Editing a minibinder against a fungal DUF5648 protein

The target is a DUF5648 domain-containing protein from Leucoagaricus sp. SymC.cos.

Target sequence: MSNGVWNDHFYATSSPEIGAAGPGGFVEELPAGYVFLTQVPGTTPLYRCFFPAPANDHFHTANKAEFDEAVSNGCQPVEPVSGTIGFLYSRRVCGAIPLYRVYNPITMDHFYTSNKAERDTAVSSGGYKSEGIVGYVLRA

Starting minibinder: QKRRKRLEKMAKRLLRYLKAGSKESKKEAKKFLRETAKEMFEAEGVPKKEIELVLDDLEDLLDMMADQVAEGDDAQVQRLMDQMMELVEEAMQ

Co-folded model of the target and the binder:
Amino acid sequence: MSNGVWNDHFYATSSPEIGAAGPGGFVEELPAGYVFLTQVPGTTPLYRCFFPAPANDHFHTANKAEFDEAVSNGCQPVEPVSGTIGFLYSRRVCGAIPLYRVYNPITMDHFYTSNKAERDTAVSSGGYKSEGIVGYVLRA
Amino acid sequence: QKRRKRLEKMAKRLLRYLKAGSKESKKEAKKFLRETAKEMFEAEGVPKKEIELVLDDLEDLLDMMADQVAEGDDAQVQRLMDQMMELVEEAMQ
């Protein structure tokens, strides 16, 4: 690992709202992992934008084409306006682990986690569908 | 170019297995994926411990693709396939 953990990090909640679906009940939010503030070798930009009402949903991707499509569909990159919130690994290096993305089309909500069991629960009983691996983050 | 053609052939065969839709064809897809990717990684000198982790991630992506094939979401299947092929390429760099 060339840079270790920085003071900026990415958070994704494991718990959708009460009664929707997910790992169950209220849980204290934990960071899904850490990303770099500046690009280091082996990393790629992580983009974020916000789908306003009715979804009220933050969207994350490392795929620029996917990000641009989301923006063209009304997703708003607002801090920063570029949408780049950091840099994460594109593969398993330096102890980085997968950041999973899942989507519930009924609640129009994305959920992000690096905990595979949490992802599996969201898919099996939470109404979420897997959208793959966003990239690789450093453990919290 | 030779690597790209091999990846394209692997992707086409995986999709064929998954579209067959049976539990047995899914098992065959997983076996084919692990054997083919492992051979490529070993040929490129990827460390053994790293190979097993990447193969686990690739198999996880294949499971996701199988679910999307069953749901008939062709766009999502293609997105996951592209992600899988990119991961294979990245692991060999």

All structures and outcomes here are computed predictions, with no binding measurements behind them.

The first candidate changes L to Q at position 87, in the binder's fourth helix, where leucine rests against the target's R91 and Y136. It ranks worse than the starting design. Glutamine hydrogen-bonds to the target's Y136 and S90 backbone but loses R91, so the new bonds apparently do not make up for the lost packing.

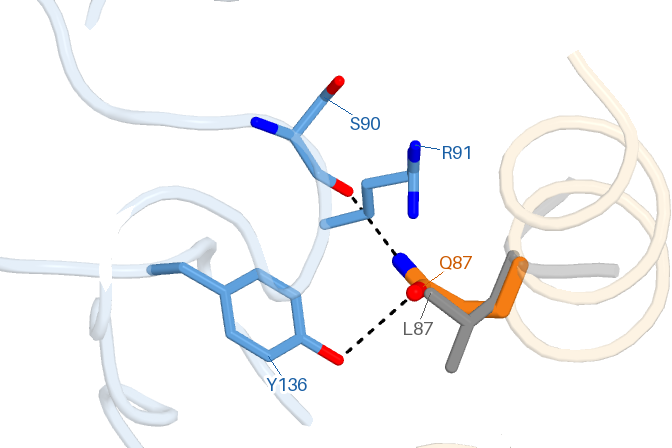
L to Q at binder position 87 near target S90, R91 and Y136, with the old side chain gray, the new one orange and target residues blue. The close-ups each come from a single predicted structure, whose polar contacts are dashed; the description keeps to bonds found in a majority of the models.

Next come L to G at position 53 and D to E at position 57, in the third helix. Both original residues lie against the target's R92; D57 also forms a salt bridge with it, touches I133 and hydrogen-bonds to Y136. The candidate ranks far worse and cannot be placed reliably on the target. Glycine removes a side chain and glutamate lengthens one, so either could upset this fit.

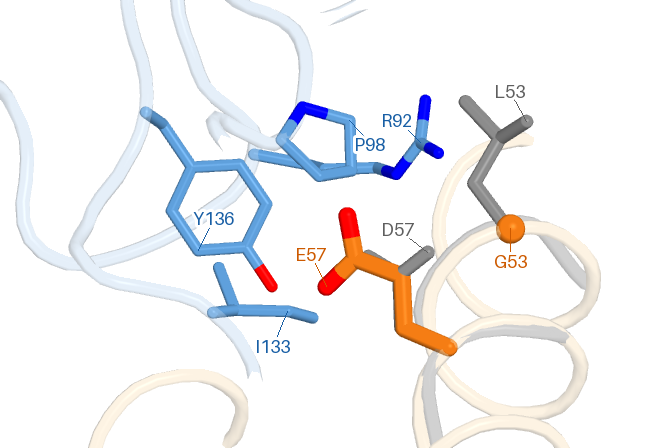
L to G at 53 and D to E at 57, overlaid on the earlier pose near target R92, P98, I133 and Y136.

Another pair in that helix is L to I at position 61 and E to R at position 71. Leucine touches the target's I133, and glutamate pairs with its K129. This ranks far worse too, with no dependable binding pose. Placing a positive charge opposite lysine is a plausible cause, though isoleucine may contribute.

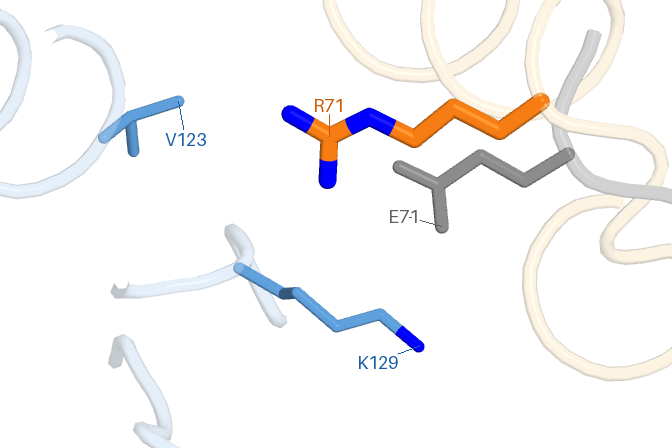
E to R at 71, near target V123 and K129.

The following candidate combines D to E at position 56 with E to A at position 90. D56 has no lasting target contact, while E90, near the binder's end, hydrogen-bonds to the target's S90 and lies against R91. It ranks better, and both edits are kept. E56 still makes no consistent contact, and A90 retains only a backbone hydrogen bond to R91. Elsewhere, binder D57 settles against target Y136, and binder Q76 and Q83 bond to the backbone of target S130 and E131. The interface may sit more snugly, but neither edit can be credited alone.

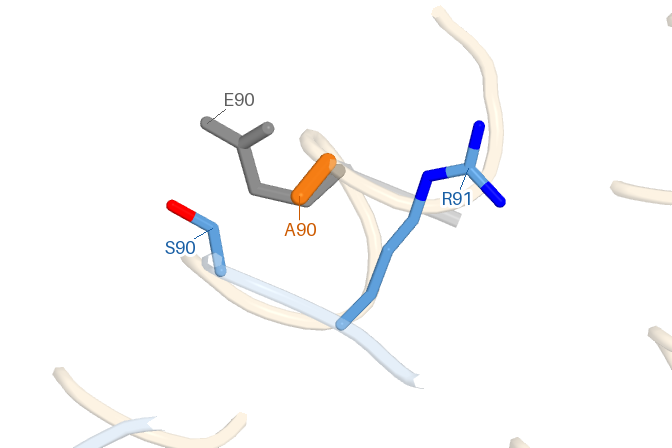
E to A at 90, near target S90 and R91.

Position 87 now goes from L to H, replacing the leucine against the target's R91 and Y136. Compared with the best design so far, it ranks worse. Histidine touches and hydrogen-bonds to Y136 but, like glutamine, gives up R91, which suggests that leucine's packing matters more.

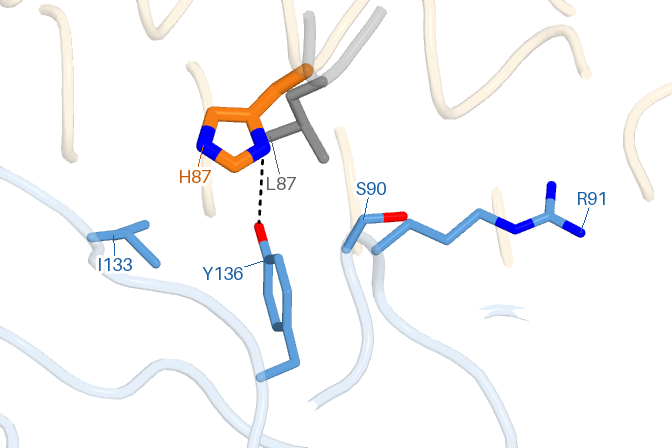
L to H at 87, near target S90, R91, I133 and Y136.

With E to D at position 71, the acid paired with the target's K129 becomes shorter. The candidate ranks better and is carried forward. The salt bridge survives, and binder Q68 takes over from Q76 in bonding to the target's S130 backbone. The shorter acid may draw this end of the third helix into a closer fit.

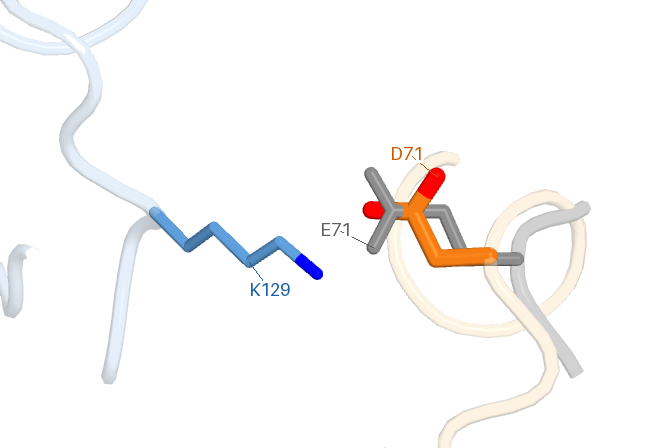
E to D at 71, near target K129.

L to E at position 87 puts an acid where leucine meets the target's R91 and Y136. The result ranks far worse. Glutamate touches and hydrogen-bonds to Y136 without forming a salt bridge to R91, and binder D57 loses its packing against target I133 and Y136. An unpaired charge probably suits this spot poorly.

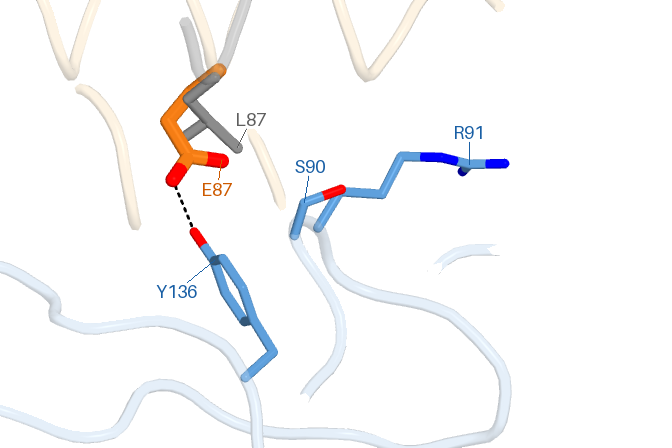
L to E at 87, near target S90, R91 and Y136.

A to W at position 90 enlarges a residue whose only link is a backbone hydrogen bond to the target's R91. This candidate ranks far worse. Tryptophan keeps the bond and adds contact with target S90, so the contacts do not explain the drop.

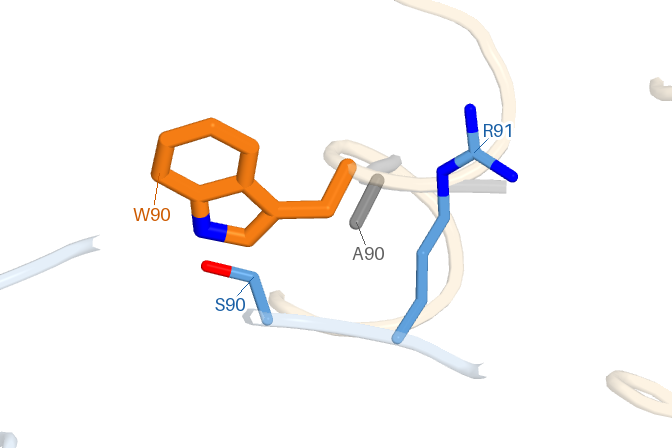
A to W at 90, near target S90 and R91.

Two third-helix edits follow, M to L at position 64 and Q to N at position 68. Methionine lies over the target's S130 and G132, and glutamine bonds to the S130 backbone. Together they rank worse. Leucine trades G132 for target R119, and asparagine bonds to target K129 instead. Binder D60 and D73 gain salt bridges to target K116 and K129, but these seem not to offset the weakened hold on the S130 strand.

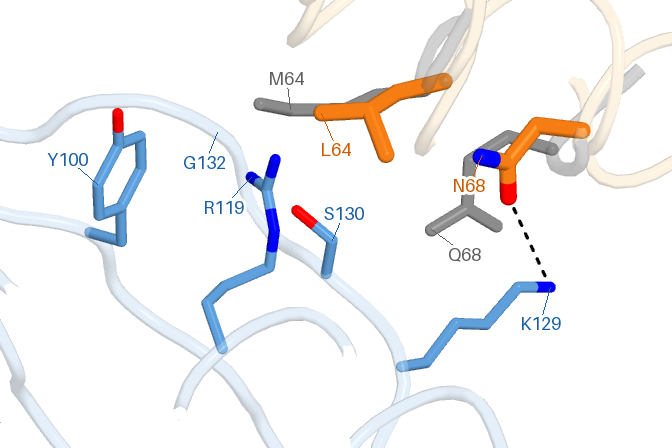
M to L at 64 and Q to N at 68, near target Y100, R119, K129, S130 and G132.

Q to E at position 68 comes with A to G at position 90. The original residues hydrogen-bond to the target's S130 backbone and R91, respectively. The pair ranks far worse. Glycine keeps its bond, glutamate turns to target K129, and the same extra salt bridges appear at binder D60 and D73. Losing the S130 bond may be costly, or glycine may loosen the helix end.

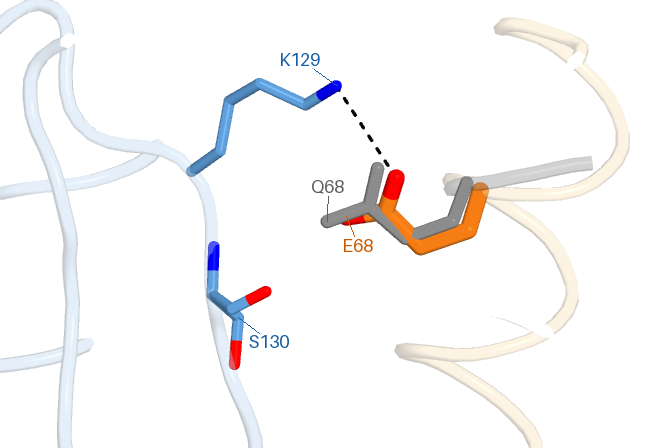
Q to E at 68, near target K129 and S130.

The next candidate has Q to I at position 68 and L to S at position 80. Glutamine holds the target's S130 backbone, while leucine, in the fourth helix, only grazes its E131 and G132. It ranks worse. Neither replacement keeps a steady contact, and binder L61 and L87 slip off target I133 and R91. Isoleucine's side chain cannot hydrogen-bond, and serine may weaken the binder's own packing.

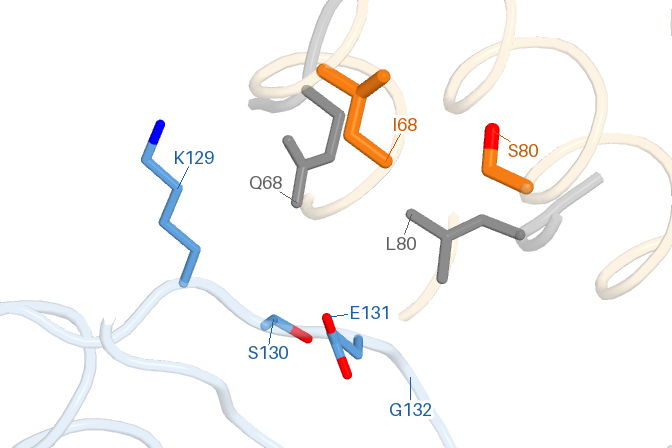
Q to I at 68 and L to S at 80, near target K129, S130, E131 and G132.

D to T at position 60 accompanies Q to F at position 83. Aspartate forms a salt bridge with the target's R119, and glutamine bonds to the backbone of its E131 and I133. The combination ranks far worse, and its placement is uncertain. The missing charge, the bulky ring or both could be responsible.

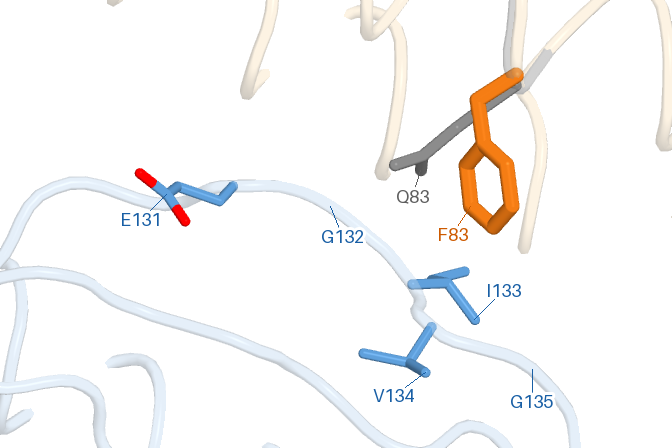
Q to F at 83, overlaid on the earlier pose near target E131, G132, I133, V134 and G135.

L to V at position 87 shortens the nonpolar side chain against the target's R91 and Y136. It ranks worse than the best design so far. Valine misses R91 and scarcely reaches Y136, suggesting that the position needs leucine's length as well as its hydrophobicity.

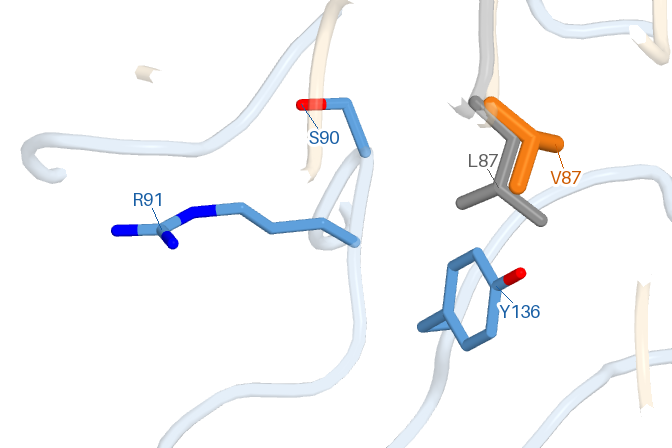
L to V at 87, near target S90, R91 and Y136.

D to E at position 57 is now tried alone, changing the residue that fits among the target's R92, I133 and Y136. The candidate ranks far worse, with no trustworthy pose. Since the charge is unchanged, one extra methylene probably spoils a tight geometry. This edit could by itself account for the earlier result with glycine at 53.

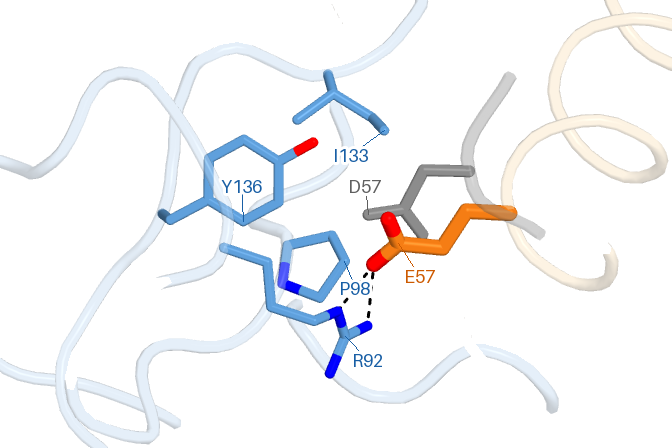
D to E at 57, near target R92, P98, I133 and Y136.

L to Q at position 53 replaces the leucine lying along the target's R92. The ranking stays about the same, and leucine is retained. Glutamine makes the same contact, so a polar side chain of similar size seems sufficient.

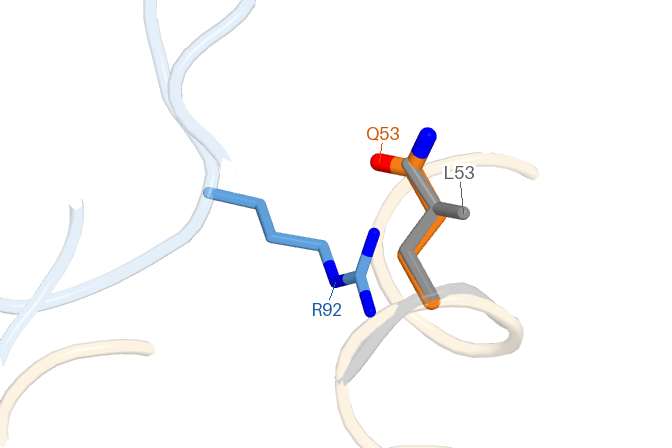
L to Q at 53, near target R92.

Q to M at position 83 removes the amide that bonds to the backbone of the target's E131 and I133. This ranks about level, and glutamine stays. Methionine instead lies against target G132, where flexible packing may compensate for the lost bonds.

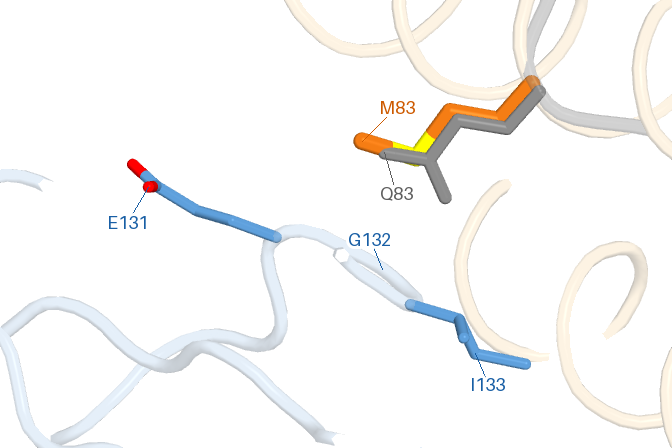
Q to M at 83, near target E131, G132 and I133.

Q to H at position 68 puts a ring in place of the amide bonded to the target's S130 backbone. It ranks better and is kept. Histidine preserves the bond, which asparagine, glutamate and isoleucine all lose. Binder R79 replaces Q83 in bonding to the target's E131 backbone and also packs against that residue, though it nears the like-charged R101. The more rigid histidine may help steady the binder along this strand.

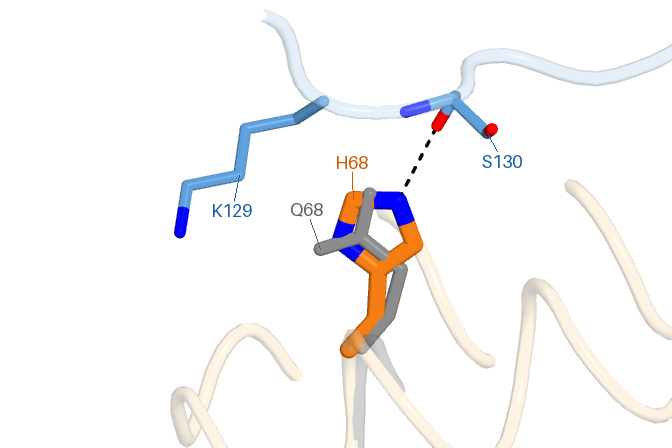
Q to H at 68, near target K129 and S130.

That candidate is the best overall and ranks far better than the start, with a confidently predicted interface. It carries D to E at 56, Q to H at 68, E to D at 71 and E to A at 90.

Final sequence: QKRRKRLEKMAKRLLRYLKAGSKESKKEAKKFLRETAKEMFEAEGVPKKEIELVLEDLEDLLDMMADHVADGDDAQVQRLMDQMMELVEAAMQ

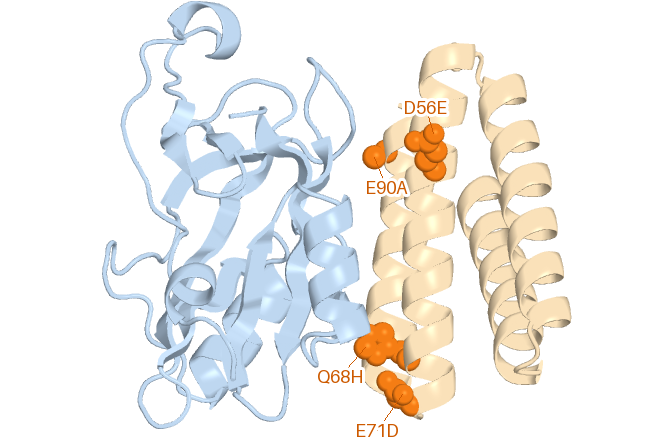
The final complex, with the target pale blue, the binder pale orange and the changed side chains as orange spheres.

Against this target, the predictions favor a binder whose third and fourth helices cover the stretch from K129 to I133 and the patch formed by R91, R92 and Y136. The clearest preferences are aspartate at binder position 57, against target R92 and Y136, and leucine at 87, spanning target R91 and Y136. They also favor a short acid at 71 for target K129, and a side chain at 68 that bonds to the target's S130 backbone, with histidine ranking best.

Binder L61 and M64 supply packing, while D60 and R79 pair with target R119 and E66, although none is tested alone. There is some freedom at 53, which accepts glutamine, and at 83, which accepts methionine. The predictions argue against a longer acid at 57, a polar or shorter residue at 87 and tryptophan at 90, and they give no support for trading the S130 backbone bond for extra salt bridges.